# Nanobody Variants Against a DinB-like Domain-Containing Protein from Chlorobiales

The target is a DinB-like domain-containing protein from Chlorobiales, and the binder is a nanobody. The effects on binding are computed from modelled structures, which are themselves predictions; nothing here has been tested in the laboratory. Residues are numbered sequentially along each chain.

Target sequence: MAKNLEDLFGGTKKSNQKSFIDAYSKFFGKLGFLLDGVASSKLRWKPNPKQFSVREMICHFVEHEALAITNLNSMLCASSENPPKLVELDTIALSEKCEYNEQNELYALDSLKYIRKYMTEVLKGLSDAQFEKTGILANGKTITLKAFLEAHNEHTANHLREMELLVEDLKMRD

Starting nanobody: DVQLQESGGGLVQAGGSLRLSCAASGSIDRLYGMGWWRQAPGKEREFVARIWRNGGTLLADSVKGRFTISIDSAENTLALQMNRLKPEDTAVYYCFAERLFFYWGQGTQVTVSS

Structure prediction before any mutation:
Amino acid sequence: MAKNLEDLFGGTKKSNQKSFIDAYSKFFGKLGFLLDGVASSKLRWKPNPKQFSVREMICHFVEHEALAITNLNSMLCASSENPPKLVELDTIALSEKCEYNEQNELYALDSLKYIRKYMTEVLKGLSDAQFEKTGILANGKTITLKAFLEAHNEHTANHLREMELLVEDLKMRD
Amino acid sequence: DVQLQESGGGLVQAGGSLRLSCAASGSIDRLYGMGWWRQAPGKEREFVARIWRNGGTLLADSVKGRFTISIDSAENTLALQMNRLKPEDTAVYYCFAERLFFYWGQGTQVTVSS
């Protein structure tokens, strides 16, 4: 059979391809690329009073990330017989009541960057069995740590696409 | 658990209109928002439109001015009014609802003939 690079260098075939960890680790770089060249003063601009600004969406990422690491760690630390109840927050109410458009986005971005770096190392160290640990959603259903991470990646990727559209609008209004 | 049921898809000639509906049920009391993505054959899914619980909206550039997203309070459903349809709007349209994660419907086919 045809050789691959692993065969040529005497390595064994790697059986653990975890594309969801790779996606998790690359999110902040994609966000940084979108924001490159956008003046800080423009991040608070809103197309209309009900539409979220880029700054508000950055704060939303931080909030969602903080929830994600809390839930991931609670699943990792729990016994298999006692899966933890996962935390969920009303993020619309938080954006409005916590005045996200007045927050310091530089600190929010730094928080997101280093949480993602920290958790990427944690995730890379997990065994296949640890990815099968579970938590309990608000509806009473269970979810594995792997499925939780995949759903979190989907959530942040979807919002990143929405942010890309908002940044395009923002740049055109200069 | 959030359950989503789409309706209103079909075949229409270019320049025509369709109205998609999405009924949400289950644990819907803290939805962050709802919206639509679509997937054409052989292409990646693409964002179409969303509405937040506070009423704010966002639409993709390709559909701005042609599509309108709204909540039908009488029917407790999400609606997507699609006007001036083009062949490139042909896709399966998926409703989503967002809480902690995104929840998806099964999709409804929209076909725009030239």
């Amino acid at each position: 059979m045809a050789k691959n690079l692993e065969d040529l260098f005497g390595g064994t075939k790697k059986s653990n391809q975890k594309s969801f960890i790779d996606a998790y680790s690359k999110f902040f770089g994609k966000l940084g690329f979108l924001l490159d060249g956008v003046a800080s003063s423009k991040l608070r601009w809103k197309p209309n009073p009900k539409q979220f600004s880029v700054r508000e969406m950055i704060c939303h990422f931080v909030e969602h990330e903080a929830l994600a690491i809390t839930n991931l760690n609670s699943m990792l630390c729990a016994s298999s017989e006692n899966p933890p109840k996962l935390v969920e927050l009303d993020t619309i109410a938080l954006s409005e009541k916590c005045e996200y458009n007045e927050q310091n986005e530089l600190y929010a971005l730094d928080s997101l960057k280093y949480i993602r770096k920290y958790m990427t190392e944690v995730l890379k160290g997990l065994s296949d069995a640890q990815f099968e640990k579970t938590g309990i959603l608000a509806n009473g259903k269970t979810i594995t740590l792997k499925a939780f991470l995949e759903a979190h990646n989907e959530h942040t990727a979807n919002h990143l696409r929405e942010m890309e559209l908002l940044v395009e609008d923002l740049k055109m209004r200069d | 658990d959030v359950q989503l049921q789409e309706s209103g898809g079909g075949l229409v000639q270019a320049g025509g209109s369709l109205r998609l509906s999405c009924a949400a049920s289950g644990s819907i009391d803290r939805l962050y928002g709802m919206g639509w993505w679509r997937q054409a054959p052989g292409k990646e899914r693409e964002f179409v439109a969303r509405i937040w619980r506070n009423g704010g909206t966002l639409l993709a550039d390709s559909v701005k001015g042609r599509f309108t997203i709204s909540i039908d309070s009488a029917e407790n459903t999400l609606a997507l009014q699609m006007n001036r349809l083009k062949p490139e709007d042909t896709a399966v349209y998926y409703c989503f609802a967002e809480r902690l994660f995104f929840y998806w419907g099964q999709g409804t086919q929209v076909t725009v003939s030239s």

In the starting model, the nanobody lies mainly against target helices. From its CDR2, Trp52 packs on the target's Phe52 and Ile92, Arg50 forms a salt bridge with Glu162, Arg53 pairs with Asp90, and the Asn54 side chain hydrogen-bonds to the backbone of Lys50. From CDR3, Phe101 packs on Ile143, Phe148 and Ala151, Phe102 packs on His155 and Asn158, and Glu98 hydrogen-bonds to His155 and His159. Framework residues add charge pairs at the edges, such as Lys64 with the target's Asp169.

Each variant is compared with the best design so far, called the template. A variant predicted to be better becomes the next template.

## 1. Asparagine in place of Arg30, isoleucine in place of Trp52

In the template, Arg30 in CDR1 makes only marginal contact with the target's Asp90, while Trp52 in CDR2 packs on Phe52 and Ile92. In this variant, the predicted interaction with the target is greatly weakened, and the template stays. The model finds no reliable placement, so no new contacts can be read. Isoleucine probably fills less space than the broad aromatic ring, though the paired mutation clouds the cause.

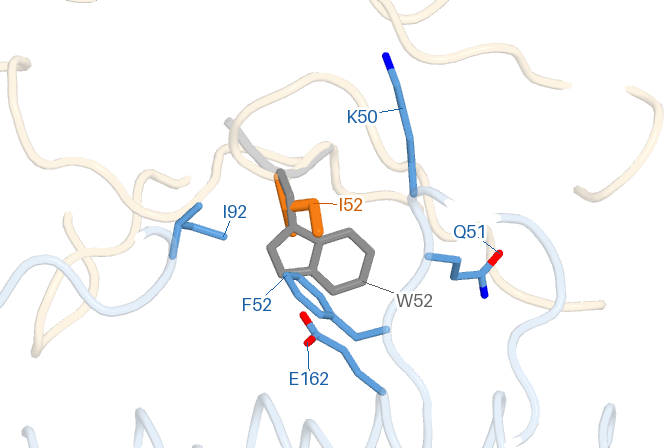
Isoleucine in place of the binder's Trp52 (old side chain gray, new one orange), laid onto the earlier pose near the target's Phe52 and Ile92 (blue). Each close-up shows one of several predicted models, with close polar atoms joined by dashes; the text counts only contacts that most of the models share.

## 2. Serine in place of Asp29, proline in place of Tyr32

Both residues are in CDR1. Asp29 has no steady target contact; Tyr32 packs on the target's His60, Thr91 and Ile92. With these mutations, the binder is predicted to grip the target better, and both carry forward. Pro32 keeps only Ile92, but in CDR2 Trp52 now also packs on Gln51 and Asn54 on Lys50. Those additions may help offset the contacts lost at position 32, but they do not fully explain the gain.

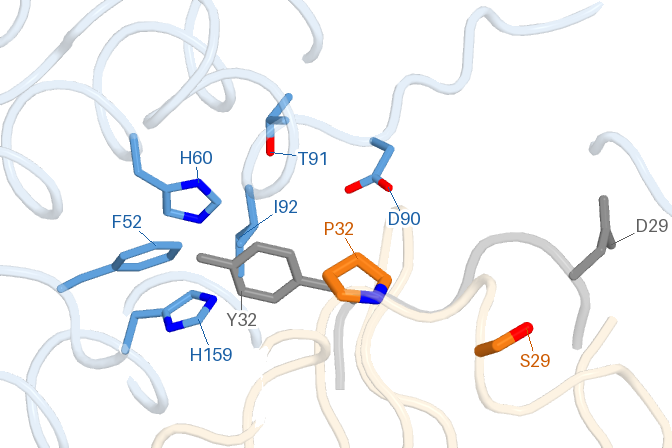
Proline in place of Tyr32 and serine in place of Asp29, near the target's His60, Thr91 and Ile92.

## 3. Aspartate in place of Asn54, threonine in place of Glu98

The Asn54 side chain hydrogen-bonds to the backbone of the target's Lys50 and packs on that residue. Glu98, in CDR3, packs on His155 and hydrogen-bonds to His159. For this variant, we'd expect binding to be far weaker than the template's, so neither mutation is kept. No dependable pose emerges. Threonine is shorter than glutamate and uncharged, so it likely serves the histidines less well, but the effect cannot be assigned to one mutation.

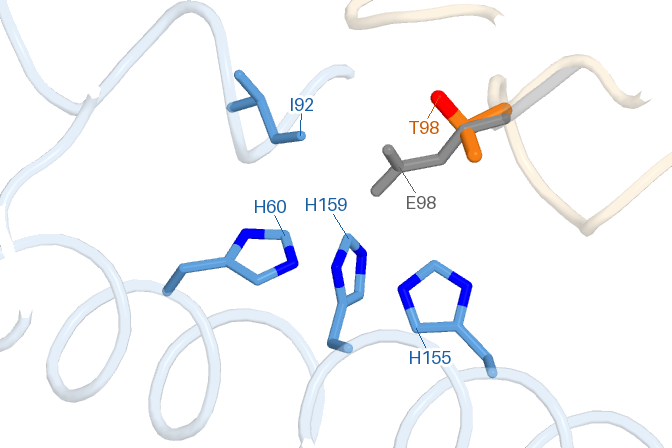
Threonine in place of Glu98, laid onto the earlier pose near the target's His155 and His159.

## 4. Alanine in place of Asn54, isoleucine in place of Leu100

Asn54 has the Lys50 contacts just described. Leu100, in CDR3, packs on the target's Glu88, and its backbone hydrogen-bonds to His155. Carrying these mutations, the binder is predicted to attach with about equal firmness; the template is unchanged. Ala54 still packs on Lys50 but loses the side-chain hydrogen bond. Ile100 keeps the Leu100 contacts and adds Phe148, while Phe101 reaches Leu137 and Trp52 loses Ile92. A new backbone hydrogen bond between Gly56 and Lys50 may compensate for the one lost at Asn54.

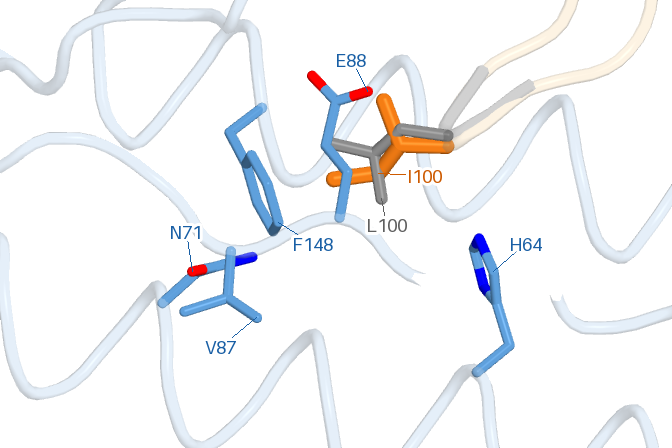
Isoleucine in place of Leu100, near the target's Glu88 and Phe148.

## 5. Arginine in place of Leu100, valine in place of Phe101

These CDR3 neighbors face different surroundings: Leu100 packs on the target's Glu88, and Phe101 on Ile143, Phe148 and Ala151. In this variant, the predicted interaction is greatly weakened, and the template stays. The model gives no trustworthy pose. Valine is smaller than phenylalanine and lacks its ring, so it probably fills the greasy site poorly; how much arginine contributes is unknown.

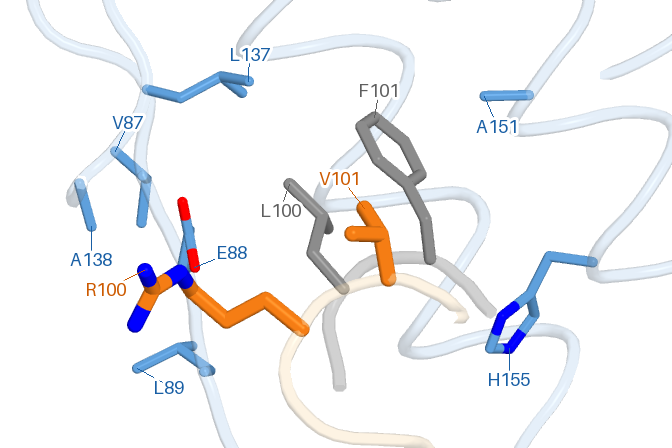
Arginine in place of Leu100 and valine in place of Phe101, laid onto the earlier pose near the target's Glu88 and Ala151.

## 6. Methionine in place of Trp52, glutamate in place of Gly56

Trp52 packs on the target's Gln51, Phe52 and Ile92, while Gly56, also in CDR2, just grazes Lys50. With these mutations, the binder is predicted to grip the target far worse, and neither is kept. The modelled position is again unreliable. Methionine is greasy but not aromatic, which may matter beside Phe52, though glutamate at position 56 could share the blame.

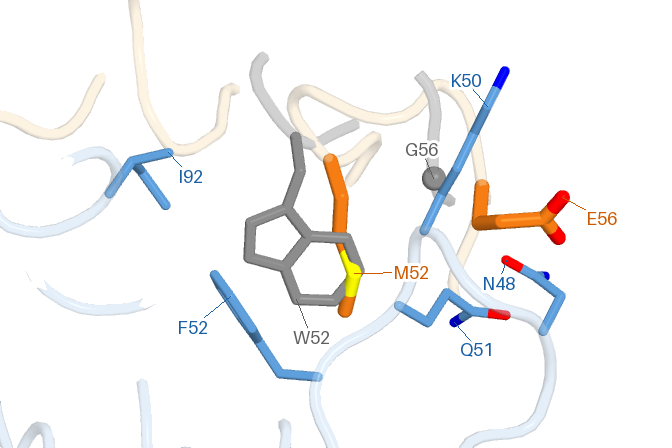
Methionine in place of Trp52 and glutamate in place of Gly56, near the target's Lys50, Phe52 and Ile92.

## 7. Serine in place of Arg30, phenylalanine in place of Leu100

Arg30 has no steady contact in this template. Leu100 still packs on the target's Glu88 and hydrogen-bonds through its backbone to His155. For this variant, we'd expect binding to be stronger than the template's, and both mutations carry forward. Phe100 packs on His64, Leu67, Glu88 and Phe148, with its backbone hydrogen bond now to His64. Thr57 gains a backbone hydrogen bond to Gln51 and Phe101 reaches Leu137, while Arg99 loses its salt bridge with Glu88 and Trp52 its contact with Gln51. The larger aromatic ring probably covers more greasy surface.

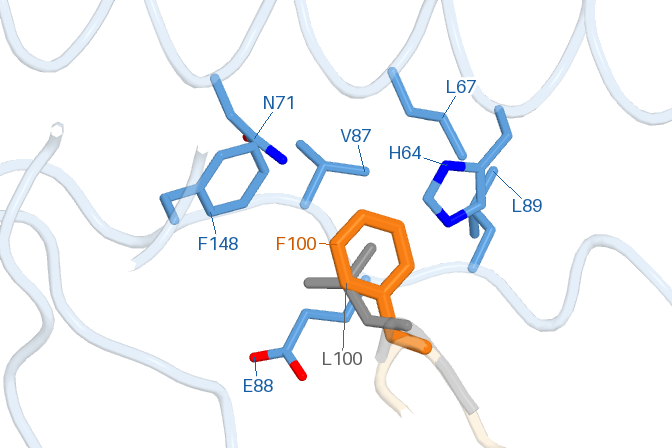
Phenylalanine in place of Leu100, near the target's His64, Leu67, Glu88 and Phe148.

## 8. Valine in place of Trp52, alanine in place of Gly56

Trp52 now packs on the target's Phe52, and Gly56 remains at the fringe of Lys50. Carrying these mutations, the binder is predicted to attach far less firmly, so the template stands. No confident arrangement is found. Valine is much smaller than tryptophan and has no ring to set against Phe52, a likely but not isolated cause.

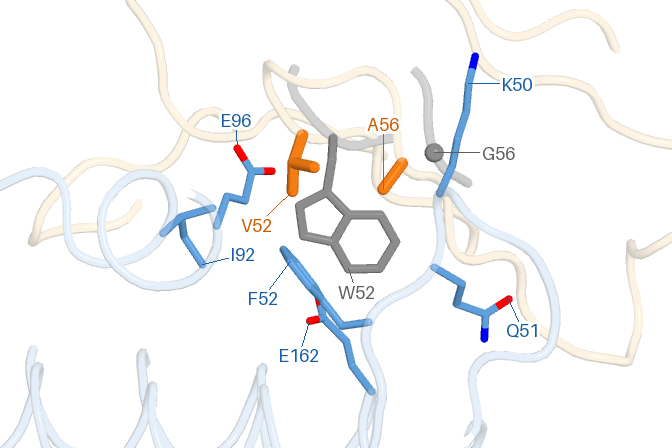
Valine in place of Trp52 and alanine in place of Gly56, near the target's Lys50, Phe52 and Ile92.

## 9. Histidine in place of Gly55, leucine in place of Arg99

Gly55, in CDR2, makes slight contact with the target's Lys50; Arg99, in CDR3, has no steady contact. In this variant, the predicted interaction is strengthened, and both mutations carry forward. His55 still touches Lys50 only lightly, and Leu99 has no steady contact. Elsewhere, Glu98 gains a hydrogen bond to His155 and Phe101 loses Ile143. These modest shifts do not clearly explain the improvement.

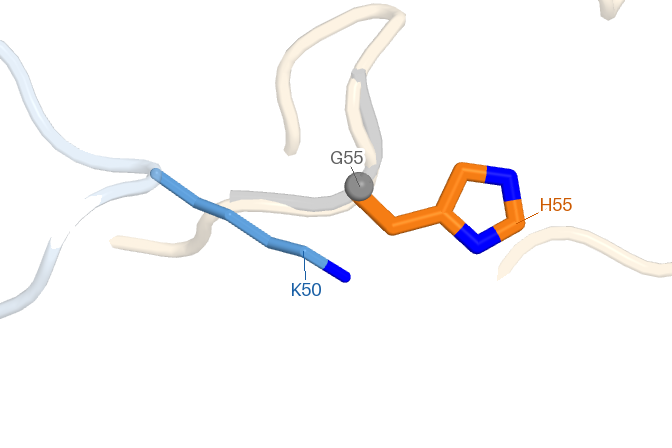
Histidine in place of Gly55, near the target's Lys50.

## 10. Glutamine in place of Thr57, leucine in place of Phe100

Thr57 hydrogen-bonds through its backbone to the target's Gln51. Phe100 packs on His64, Leu67, Glu88 and Phe148. With these mutations, the binder is predicted to grip the target worse, and the template stays. Gln57 only brushes Gln51, and Leu100 retains just Glu88. Arg53 also loses its salt bridge with Glu96, despite new packing by Trp52 on Gln51, Glu98 on His155 and Phe101 on Ile143. The smaller leucine probably leaves greasy surface uncovered.

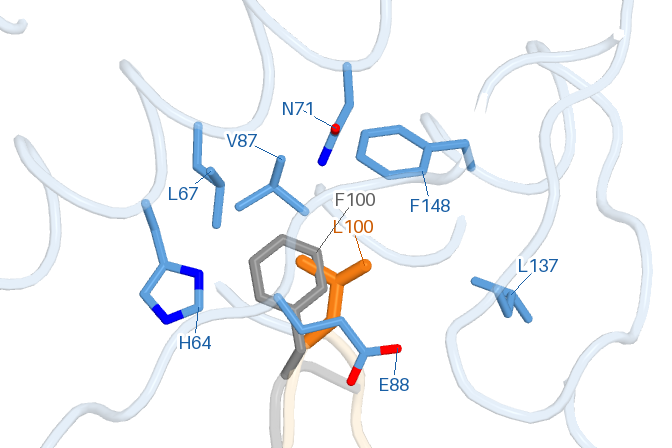
Leucine in place of Phe100, near the target's His64, Leu67, Glu88 and Phe148.

## 11. Phenylalanine in place of Gly56, proline in place of Phe100

Gly56 lies at the edge of the target's Lys50, while Phe100 packs on His64, Leu67, Glu88 and Phe148. For this variant, we'd expect binding to be far weaker than the template's; neither mutation is kept. The model cannot place the binder dependably. Proline lacks the aromatic ring that covers this patch, a plausible contributor alongside the bulk added at position 56.

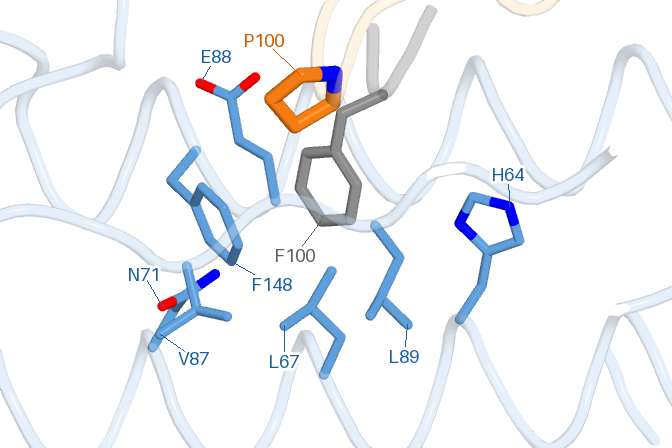
Proline in place of Phe100, near the target's His64, Leu67, Glu88 and Phe148.

## 12. Tyrosine in place of Phe100, isoleucine in place of Phe101

Phe100 has the same contacts as before; Phe101 packs on the target's Leu137, Phe148 and Ala151. Carrying these mutations, the binder is predicted to attach far less firmly, and the template stays. Tyr100 keeps every packing contact and adds a backbone hydrogen bond to His155, but Ile101 retains only Ala151. Arg53 loses Glu96, Pro32 loses Asp90, and Glu98 trades Ile92 for His155, while Asn54 gains a backbone hydrogen bond to Lys50. The loss of aromatic bulk at position 101 is the likelier problem, though not a proven one.

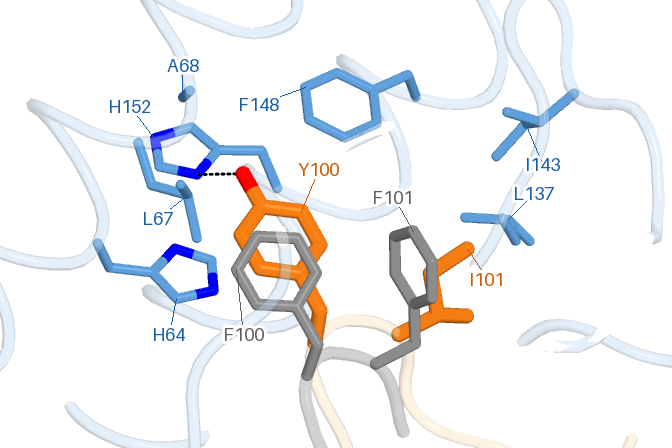
Tyrosine in place of Phe100 and isoleucine in place of Phe101, near the target's His64, Leu67, Leu137 and Phe148.

## 13. Tyrosine in place of Arg50, glutamine in place of Phe102

Arg50, in CDR2, packs on the target's Glu162 and forms a salt bridge with it. Phe102, in CDR3, packs on His155, Asn158 and His159. In this variant, the predicted interaction is greatly weakened, and neither mutation is kept. No reliable pose remains. Tyrosine cannot supply arginine's positive charge to Glu162, which probably hurts, but the loss of the Phe102 ring may matter as much.

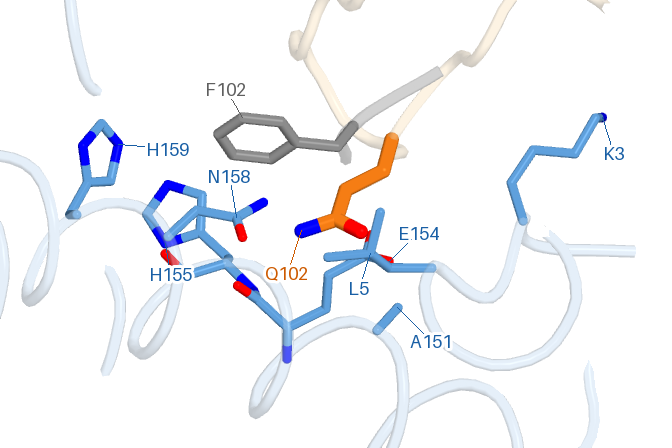
Glutamine in place of Phe102, laid onto the earlier pose near the target's His155, Asn158 and His159.

## 14. Tyrosine in place of Trp52, asparagine in place of Gly56

Trp52 packs on the target's Phe52, and Gly56 sits lightly by Lys50. With these mutations, the binder is predicted to grip the target far worse, so the template stands. Yet Tyr52 packs on both Phe52 and Ile92, the Asn56 side chain hydrogen-bonds to the backbone of Lys50 and packs on Lys50 and Gln51, and Glu98 gains packing on His155. The contacts do not explain the loss.

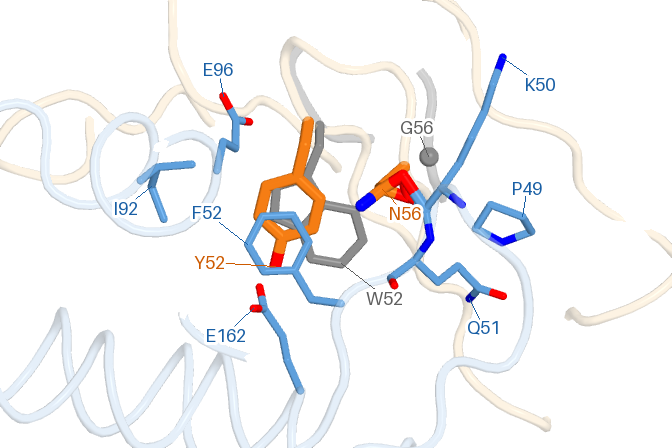
Tyrosine in place of Trp52 and asparagine in place of Gly56, near the target's Lys50, Gln51, Phe52 and Ile92.

## 15. Valine in place of Gly56, serine in place of Phe100

Gly56 has its usual faint contact with the target's Lys50, and Phe100 its packing on His64, Leu67, Glu88 and Phe148. For this variant, we'd expect binding to be far weaker than the template's, and the template is unchanged. The predicted placement is not dependable. Serine is small and polar, a probable mismatch for the greasy part of this patch, though valine at position 56 is not cleared.

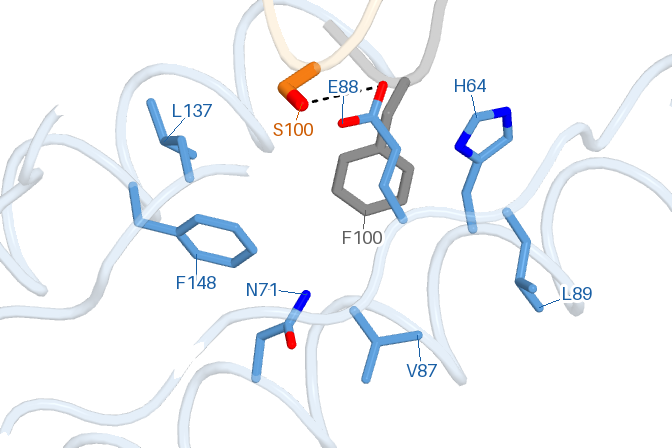
Serine in place of Phe100, near the target's His64, Glu88 and Phe148.

## 16. Leucine in place of Pro32, tryptophan in place of Arg53

Pro32 packs on the target's Asp90 and Ile92, and Arg53 forms salt bridges with Asp90 and Glu96. Carrying these mutations, the binder is predicted to attach far less firmly; neither is kept. The binder shifts on the target. Trp53 packs on Phe52, Ile92 and Glu96 and hydrogen-bonds to Glu96, but Leu32 makes only weak contacts. Gains by Trp52, Asn54 and Phe100 come with losses at Arg45, Thr57 and Tyr94. Replacing a positive charge between two acids with a neutral ring is a likely cost.

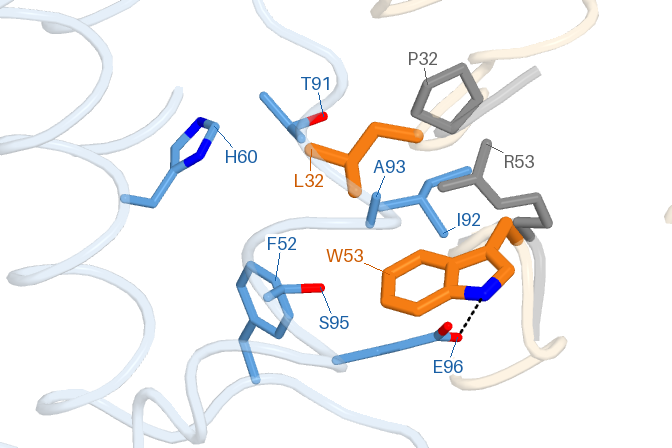
Tryptophan in place of Arg53 and leucine in place of Pro32, near the target's Phe52, Ile92 and Glu96.

## 17. Glutamate in place of Asn54, phenylalanine in place of Leu58

Asn54 hydrogen-bonds through its side chain to the backbone of the target's Lys50 and packs on it; Leu58, also in CDR2, packs on Glu162 and Leu165. In this variant, the predicted interaction is greatly weakened, and the template stays. Glu54 has no steady contact. Phe58 packs on Gln51, Glu162 and Leu166 instead, while Trp52 gains Gln51 and Glu98 gains His155. The larger ring may fit less well than leucine, but the contacts leave this open.

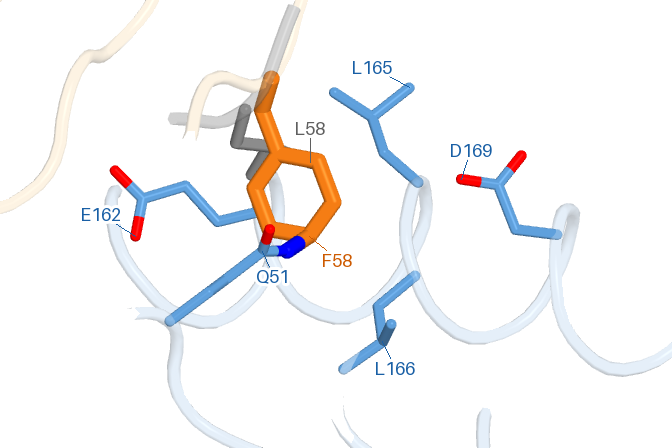
Phenylalanine in place of Leu58, near the target's Gln51, Glu162, Leu165 and Leu166.

## The overall best design

The best design is the template formed in section 9, predicted to bind far more strongly than the starting nanobody. It carries Ser29, Ser30, Pro32, His55, Leu99 and Phe100.

Final nanobody: DVQLQESGGGLVQAGGSLRLSCAASGSISSLPGMGWWRQAPGKEREFVARIWRNHGTLLADSVKGRFTISIDSAENTLALQMNRLKPEDTAVYYCFAELFFFYWGQGTQVTVSS

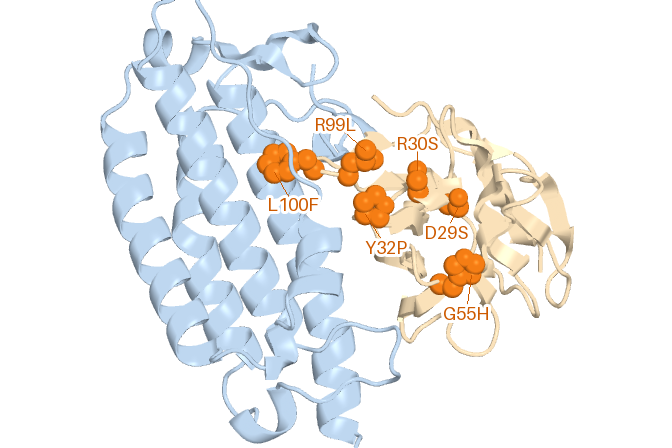
The whole final complex, with the target pale blue, the binder pale orange and the side chains that differ from the start shown as orange spheres.

## What this target wants from a binder

The predictions favor an aromatic CDR3 surface. Phenylalanine at position 100 suits the patch formed by the target's His64, Leu67, Glu88 and Phe148: it arrives with a predicted gain, and variants that replace it all fare worse. Phenylalanine is also favored at 101, where valine and isoleucine both accompany large losses, and at 102, beside His155, Asn158 and His159.

In CDR2, tryptophan at position 52 is the safest choice against Phe52; isoleucine, methionine, valine and even tyrosine all appear in much weaker variants. Glycine at 56 is also best left alone, although every replacement there is paired with a change at 52 or 100, so its own effect is unknown.

Charge should match the target's acids: arginine at 50 for Glu162, and arginine at 53 for Asp90 and Glu96. Glutamate at 98 suits the histidines. Asparagine at 54 seems replaceable by alanine, whereas aspartate and glutamate occur only in much weaker variants. Leucine at 58 is preferable to phenylalanine on present evidence.

Proline at 32, histidine at 55 and leucine at 99 belong to improved designs, but their contacts offer little explanation. Because the mutations come in pairs, these lessons are predicted preferences, not isolated effects. The safest course is to keep the aromatic and charged anchors, and to avoid small or polar replacements in the greasy patches.